# Redesigning a minibinder for a Janthinobacterium acetyltransferase

The surface this binder covers brings together the target's N-terminal segment, a helix from the middle of its chain and its C-terminal helix. It mixes aromatic and small nonpolar side chains with charged groups and amides. The target is UDP-4-amino-4,6-dideoxy-N-acetyl-beta-L-altrosamine N-acetyltransferase from an unclassified Janthinobacterium, and the 73-residue minibinder meets it with helix 2, helix 3 and the loop between them.

Target sequence: MPSFADYSLRRIKASDRDLLRTWRNKDNIRENMYTDHIIGELEHNKWFEKALLDTVNHYFVFEYQERPVGFVSFTKVNVLDRRSDWAFYLGETDVPKGSGSAMEYFALVQAFEVLNFRKLCCEVFSFNQLVVNLHKKFGFQQEGLFKQHMKKSESFQDVVALALFDTEWVASKNTLFNRCFR

Starting binder: MSESLSEEEKEELVEELKRILDRIAREYGVDPAYVEKYVDFFRRFPPDEEGKELFVESFERFAKRESRRRERR

A model of the two together, with the target as the first chain:
């Protein structure tokens, strides 16, 4: 298992612009996202400039040994309810086993301990069982199933709604640290 | 409820962690920047005694790995 020392989570910066577009347009990443079209340079740059200035939503790059390898976002932030949606992906494949778990651990600390969220929510296509199972291992629980919610390719796909509360995170953070890092 | 710590108790754990990790870093020749990384993360973790022990164990494994890598070169 990788060491905690090998990883970091940092806010996006201007030099990430083209890399984030490259990652987002990879087939394996697009097929698991709501938006499936190839994102053009102008469309991406508009989004990126807004993301750099956003004071409500939060966007991060996950690094392995100082190399950008993944992306984490917190969106649809409700400040009064202390609730947010989140999403993530690994943009690089040349990473140690367990890097996805490491990224989720860093993201949960960011969400609950730095950003002070009470409830963290995500929506995942049911066919993406690797991600659904990963979230469940971190304590996320299913709150809903949106049947035939989104068209992907030639068919409508189910979407699972998952959530995790700050109190559940605090209760498990030490056990999870030990599982994620050697 | 017995697991709730005052802000002073949390800071004492952070200071103790830093002292331990600084010693390990000197022993194995690890860049002090890694001590700061662990300490900064632990401060927001939030600090508790079990967490301190986990962070020490994690850092020591890392330090030993880095020492062995330098010896292989």
């Amino acid at each position: 298992m990788p060491s905690f020392a090998d990883y970091s989570l940092r806010r996006i910066k201007a030099s990430d612009r083209d890399l984030l577009r490259t990652w987002r347009n990879k087939d394996n990443i697009r097929e698991n996202m709501y938006t499936d079209h190839i994102i053009g340079e102008l469309e991406h740059n508009k989004w990126f400039e807004k993301a750099l200035l956003d004071t409500v939503n939060h966007y991060f790059v996950f690094e392995y040994q100082e190399r950008p390898v993944g992306f984490v976002s917190f969106t649809k932030v409700n400040v009064l309810d202390r609730r947010s949606d989140w999403a993530f992906y690994l943009g690089e494949t040349d990473v140690p086993k367990g890097s996805g778990s490491a990224m989720e651990y860093f993201a949960l600390v960011q969400a609950f301990e730095v950003l002070n969220f009470r409830k963290l929510c995500c929506e995942v296509f049911s066919f993406n069982q690797l991600v659904v199972n990963l979230h469940k291992k971190f304590g996320f629980q299913q709150e809903g199933l949106f049947k035939q919610h989104m068209k992907k390719s030639e068919s409508f796909q189910d979407v699972v709604a998952l959530a995790l509360f700050d109190t559940e995170w605090v209760a498990s953070k030490n056990t999870l640290f030990n599982r994620c890092f050697r | 409820m017995s697991e709730s710590l005052s802000e002073e108790e949390k800071e004492e754990l952070v200071e103790e962690l830093k002292r331990i990790l600084d010693r390990i870093a000197r022993e194995y020749g690890v860049d002090p920047a890694y001590v700061e990384k662990y300490v900064d993360f632990f401060r927001r973790f939030p600090p508790d005694e079990e967490g301190k022990e986990l962070f020490v164990e994690s850092f020591e494994r890392f330090a030993k790995r880095e020492s062995r890598r330098r010896e292989r070169r």

Every structure and outcome here comes from computation, and none has been measured. Each round alters the template, meaning the best design so far, and is compared with it.

## Round 1: arginine 61 to lysine

Q: The binder's Arg61, on helix 3, rests against target Arg182. What does lysine do here?

A: The ranking hardly moves, and the template stays. Lys61 only grazes Arg182, suggesting that this packing matters little.

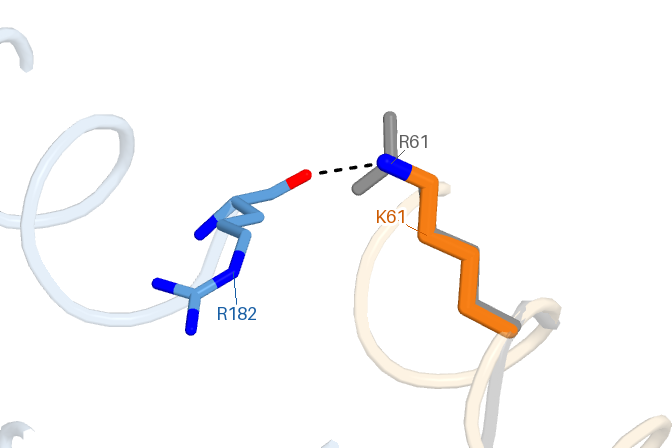
Arginine 61 to lysine, with the old side chain in gray, the new one in orange and target Arg182 in blue. The close-ups each come from a single predicted structure, whose polar contacts are dashed; the discussion ignores those that don't recur across predictions.

## Round 2: lysine 37 to tryptophan, proline 46 to lysine

Q: On binder helix 2, Lys37 touches target Phe4 and Ala5 and hydrogen-bonds to the backbone of Ala5 and Tyr7. The loop's Pro46 meets target Lys173 through packing and a backbone hydrogen bond. What if they become tryptophan and lysine, respectively?

A: The pair ranks far lower. No reliable binding geometry emerges, and neither substitution can be blamed alone.

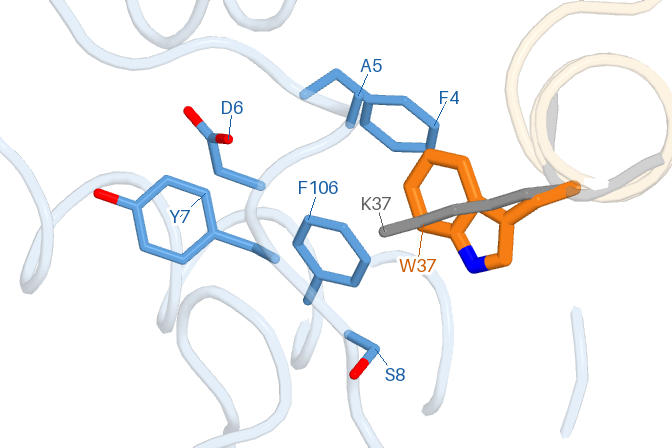
Lysine 37 to tryptophan, overlaid on the template's pose near target Phe4, Ala5 and Tyr7.

## Round 3: phenylalanine 62 to tyrosine

Q: Binder Phe62, on helix 3, lies against target Ala5. How does tyrosine compare?

A: It brings a large predicted loss. The binder's placement becomes uncertain, perhaps because this spot accommodates a polar group poorly.

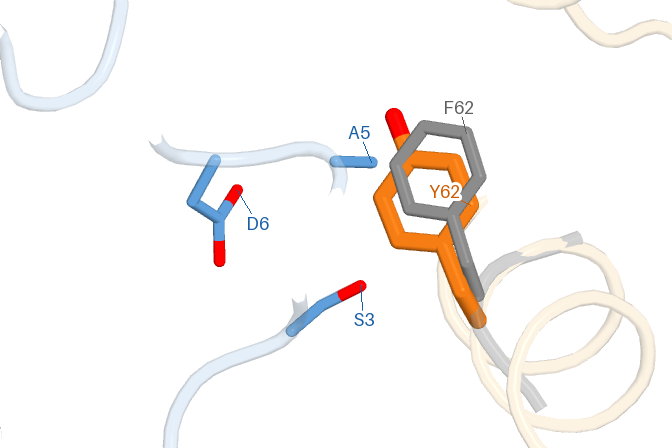
Phenylalanine 62 to tyrosine, overlaid on the template's pose beside target Ser3, Ala5 and Asp6.

## Round 4: aspartate 48 to tyrosine

Q: In the binder's loop, Asp48 forms a salt bridge with target Lys173 and a hydrogen bond with Asn174. What happens with tyrosine?

A: The design ranks far lower and has no dependable pose. Losing the negative charge opposite Lys173 is a plausible cause.

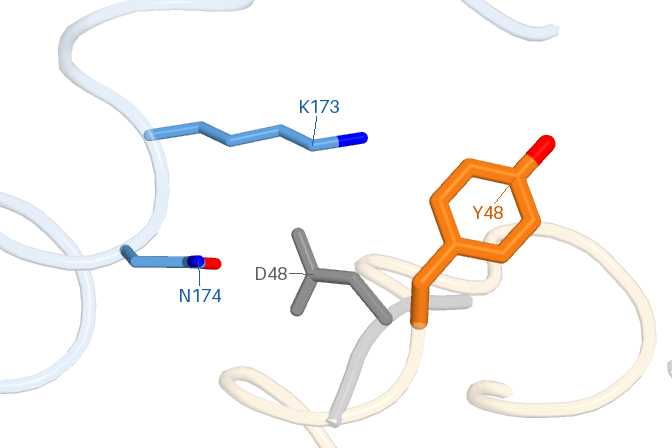
Aspartate 48 to tyrosine, with target Lys173 and Asn174.

## Round 5: phenylalanine 55 to tryptophan

Q: Phe55, on binder helix 3, packs against target Phe177. How does tryptophan fare?

A: The predicted loss is large. The complex is too uncertain to read, though the bigger ring may not fit.

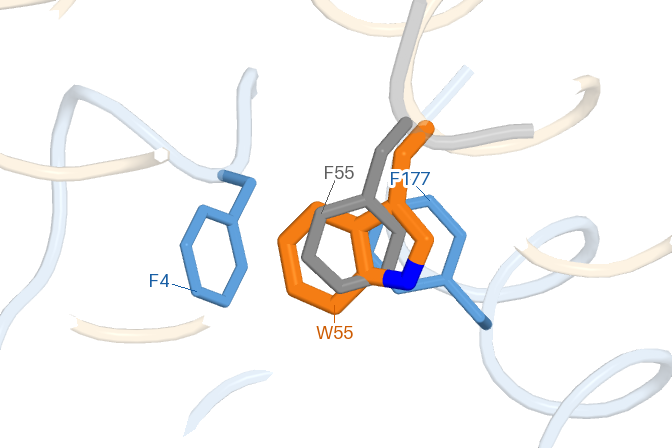
Phenylalanine 55 to tryptophan, with target Phe4 and Phe177.

## Round 6: phenylalanine 45 to histidine, aspartate 48 to glutamine

Q: Binder Phe45 ends helix 2 and touches target Lys173 and Asn174, the partners of binder Asp48. What comes of histidine at 45 and glutamine at 48?

A: Together they rank far lower, with no clear docking position. The missing charge may contribute, but the two effects cannot be separated.

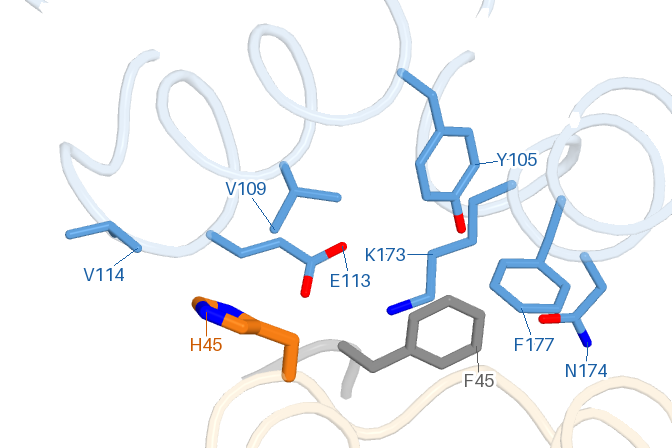
Phenylalanine 45 to histidine, near target Val109, Lys173 and Asn174.

## Round 7: glutamate 50 to glutamine

Q: Binder Glu50, early in helix 3, touches and hydrogen-bonds to target Asn174. What does glutamine change?

A: The design ranks about the same, so the template is kept. Gln50 makes the same contacts, which apparently need no charge.

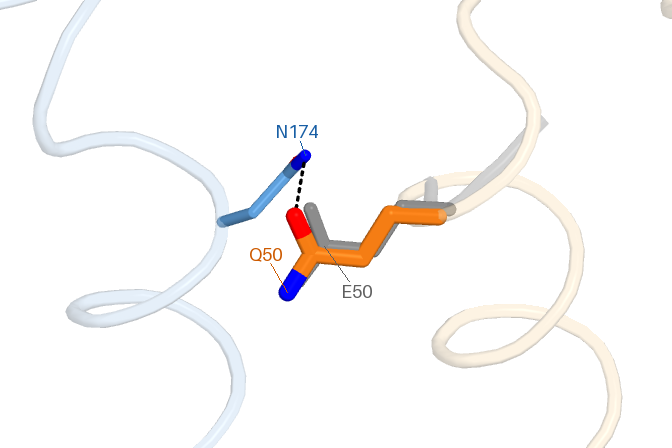
Glutamate 50 to glutamine, beside target Asn174.

## Round 8: phenylalanine 41 to tryptophan

Q: From binder helix 2, Phe41 reaches a hydrophobic cluster of target Phe4, Tyr105, Phe106 and Val109. What does tryptophan do there?

A: It ranks lower. Trp41 loses Tyr105, the binder's Asp48 salt bridge disappears, and its Phe45 and Pro46 give up some packing. The bulkier ring probably shifts the binder.

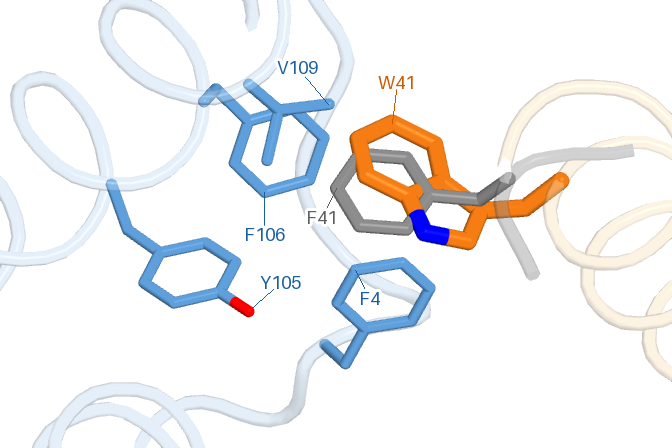
Phenylalanine 41 to tryptophan, among target Phe4, Tyr105, Phe106 and Val109.

## Round 9: phenylalanine 41 to tyrosine

Q: What if binder Phe41, facing that same cluster, becomes tyrosine?

A: A large predicted loss follows, leaving no trustworthy pose. In this template, the added hydroxyl may be hard to accommodate.

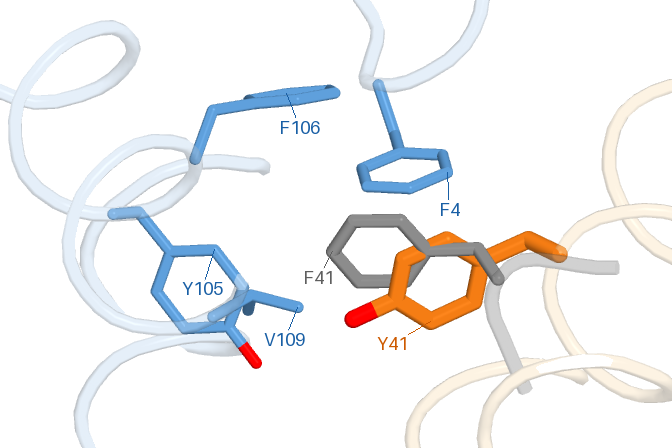
Phenylalanine 41 to tyrosine, among target Phe4, Tyr105, Phe106 and Val109.

## Round 10: phenylalanine 62 to asparagine

Q: How does asparagine serve in place of binder Phe62, the ring against target Ala5?

A: It ranks far lower, and the binder cannot be placed reliably. Like tyrosine, it hints that this position prefers a nonpolar side chain.

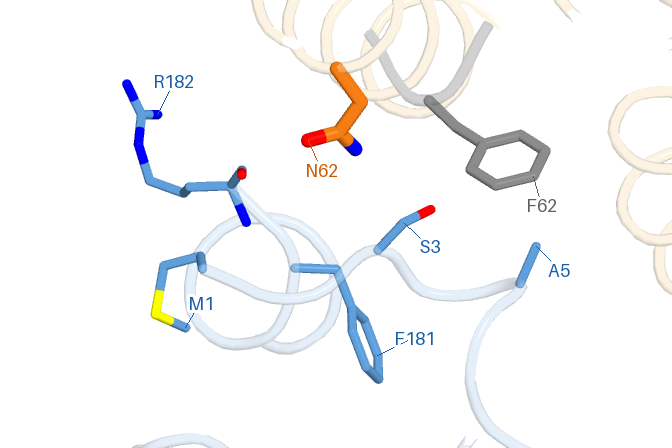
Phenylalanine 62 to asparagine, near target Ser3, Ala5 and Phe181.

## Round 11: phenylalanine 55 to arginine

Q: Binder Phe55 meets target Phe177 ring to ring. What about arginine?

A: The result is a large predicted loss with no settled pose. A charged group is probably a poor match for this nonpolar contact.

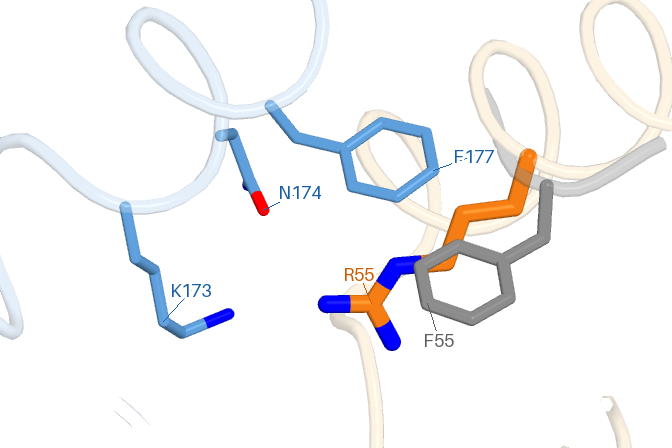
Phenylalanine 55 to arginine, overlaid on the template's pose near target Lys173, Asn174 and Phe177.

## Round 12: aspartate 48 to alanine

Q: Binder Asp48 bonds with target Lys173 and Asn174. What happens when it becomes alanine?

A: This ranks far lower, and the docking is uncertain. Since small and large replacements both lose, the carboxylate itself seems important.

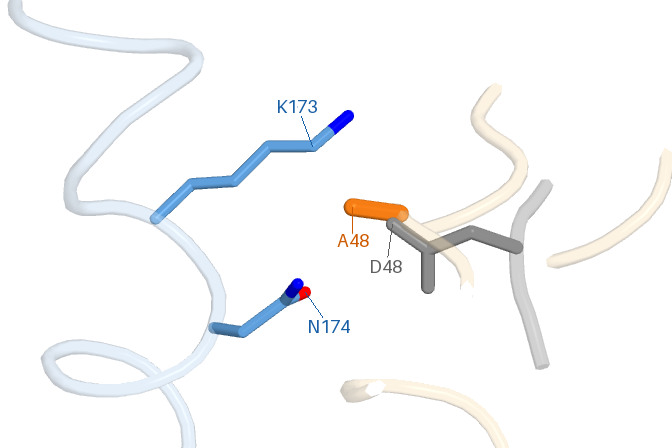
Aspartate 48 to alanine, with target Lys173 and Asn174.

## Round 13: phenylalanine 45 to leucine

Q: Binder Phe45 leans on target Lys173 and Asn174. How does leucine compare?

A: It gives a predicted gain and enters the template. Leu45 still touches Lys173 but trades Asn174 for target Val109, likely a better partner for a branched hydrocarbon.

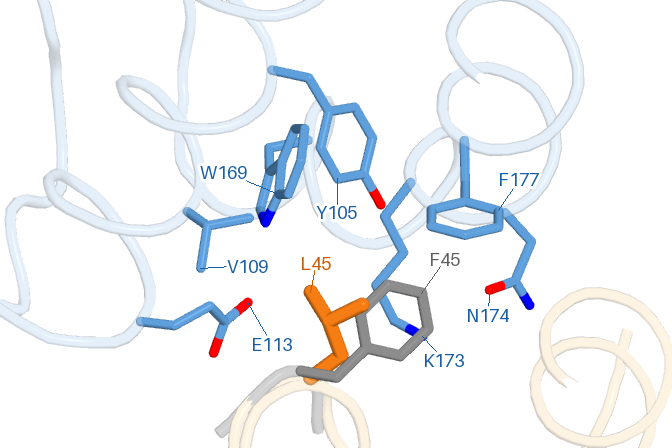
Phenylalanine 45 to leucine, near target Val109, Lys173 and Asn174.

## Round 14: tyrosine 38 to aspartate, arginine 61 to glutamate

Q: Tyr38, on binder helix 2, covers target Phe4 and Ala5, while binder Arg61 now touches target Arg182 and hydrogen-bonds to its backbone. What if they become aspartate and glutamate?

A: The design ranks far lower, without a credible pose. Lost aromatic packing or added negative charge could be responsible, but neither substitution is tested alone.

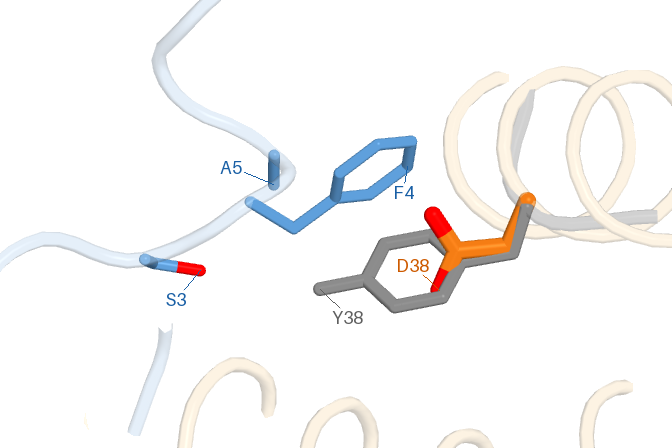
Tyrosine 38 to aspartate, overlaid on the template's pose beside target Ser3, Phe4 and Ala5.

## Round 15: arginine 44 to isoleucine

Q: Arg44, on binder helix 2, only brushes target Glu113 and Val114. What does isoleucine do?

A: The design ranks higher and becomes the template. Ile44 settles against target Val109, probably extending the hydrophobic contact made by binder Phe41 and Leu45.

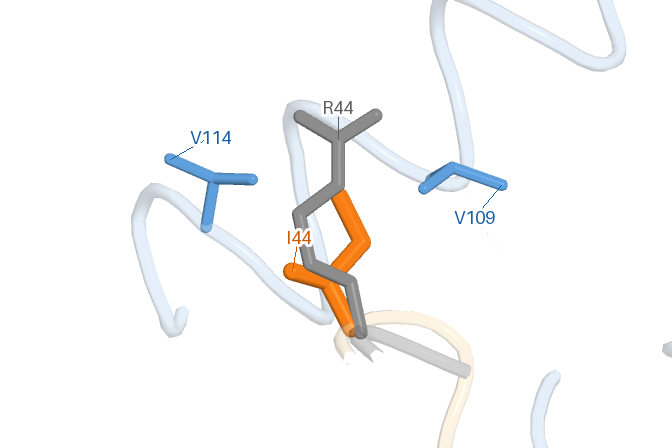
Arginine 44 to isoleucine, with target Val109 and Val114.

## Round 16: phenylalanine 55 to serine

Q: What follows when serine replaces binder Phe55 opposite target Phe177?

A: The predicted loss is large, and the binding geometry is unclear. Serine is probably too small and polar to cover the target's ring.

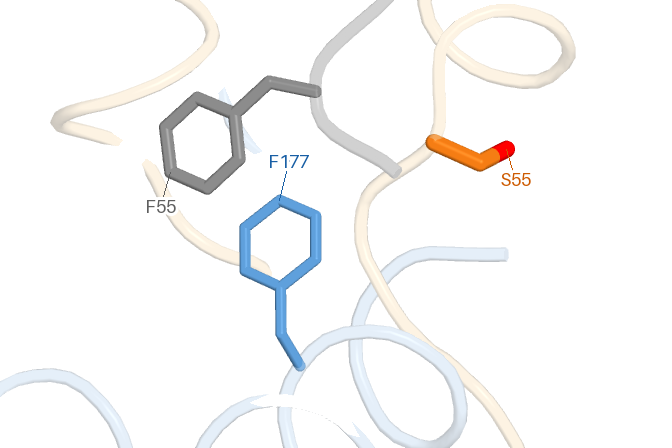
Phenylalanine 55 to serine, overlaid on the template's pose beside target Phe177.

## Round 17: phenylalanine 55 to methionine, serine 58 to aspartate

Q: Phe55 and Ser58, on binder helix 3, both touch target Phe177. How do methionine at 55 and aspartate at 58 fare?

A: The ranking is essentially level, and neither is carried forward. Both still contact Phe177, and Asp58 also touches target Ser3 and hydrogen-bonds to the Phe4 backbone. Binder Phe41 trades target Phe106 for Phe177. Methionine may be an adequate nonpolar stand-in, or Asp58 may offset its cost.

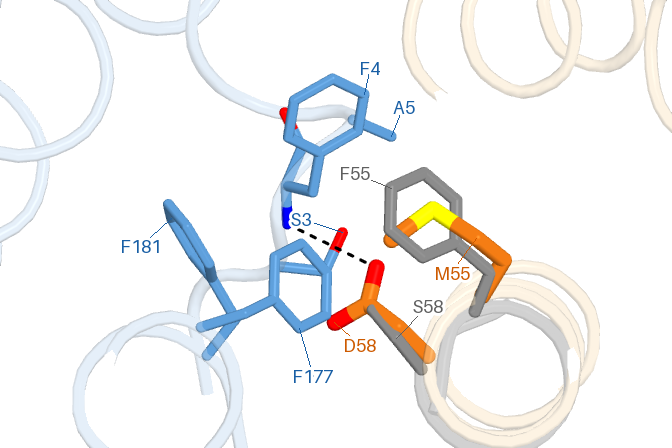
Serine 58 to aspartate and phenylalanine 55 to methionine, near target Ser3, Phe4 and Phe177.

## Round 18: phenylalanine 41 to tyrosine, glycine 51 to leucine

Q: Binder Phe41 sits in the target's hydrophobic cluster, while Gly51, on helix 3, scarcely reaches target Asn174. What do tyrosine at 41 and leucine at 51 do together?

A: They rank higher, and both join the template. Tyr41 keeps target Phe4, Phe106 and Val109 but loses Tyr105, and Leu51 packs against Asn174. Binder Ile44 gains target Glu113, while binder Lys37 swaps packing on target Ala5 for a hydrogen bond to the Phe4 backbone.

Tyrosine alone loses heavily in round 9, and the contacts do not explain the reversal. Leu51 may help, but the template has also acquired Ile44 and Leu45 since then.

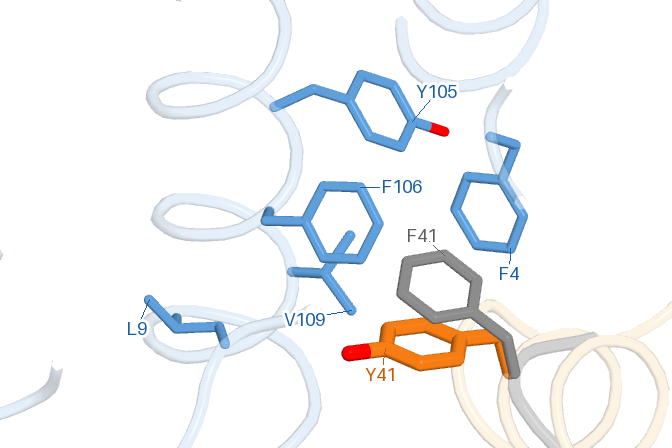
Phenylalanine 41 to tyrosine, near target Phe4, Tyr105, Phe106 and Val109.

## The final design

The best design is that of round 18, carrying Tyr41, Ile44, Leu45 and Leu51. It ranks far higher than the start, and its interface is predicted with confidence.

Final binder: MSESLSEEEKEELVEELKRILDRIAREYGVDPAYVEKYVDYFRILPPDEELKELFVESFERFAKRESRRRERR

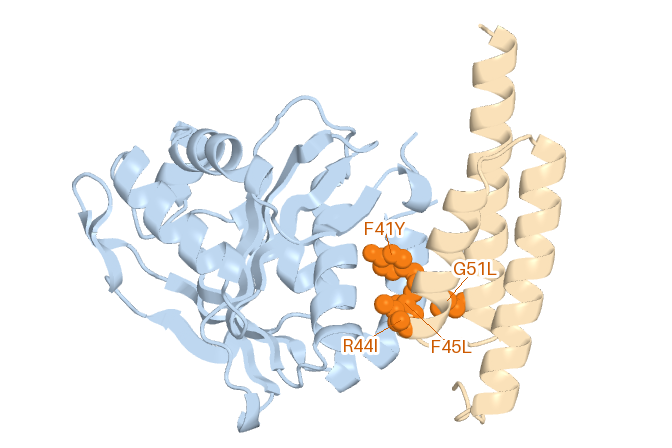
The whole final complex, with the target in pale blue, the binder in pale orange and side chains that differ from the start as orange spheres.

## What this target wants from a binder

The predictions favor a hydrophobic face on binder helix 2. That means a six-membered aromatic ring at 41 against target Phe4, Phe106 and Val109, with branched nonpolar residues at 44 and 45 also meeting Val109. Tyrosine at 41 is favored only in the design that also has Ile44, Leu45 and Leu51.

On helix 3, they favor phenylalanine at 55 against target Phe177 and at 62 against target Ala5, although methionine at 55 is tolerated alongside Asp58. In the loop, they favor aspartate at 48 to pair with target Lys173 and Asn174. Binder Lys37, Tyr38 and Pro46 look worth keeping, though each is changed only in a pair, while 50 and 61 accept conservative substitutions.

The changes to avoid, by these predictions, are removing the carboxylate at 48, putting tryptophan at 41 or 55, and introducing polar or charged groups at 55 or a polar group at 62.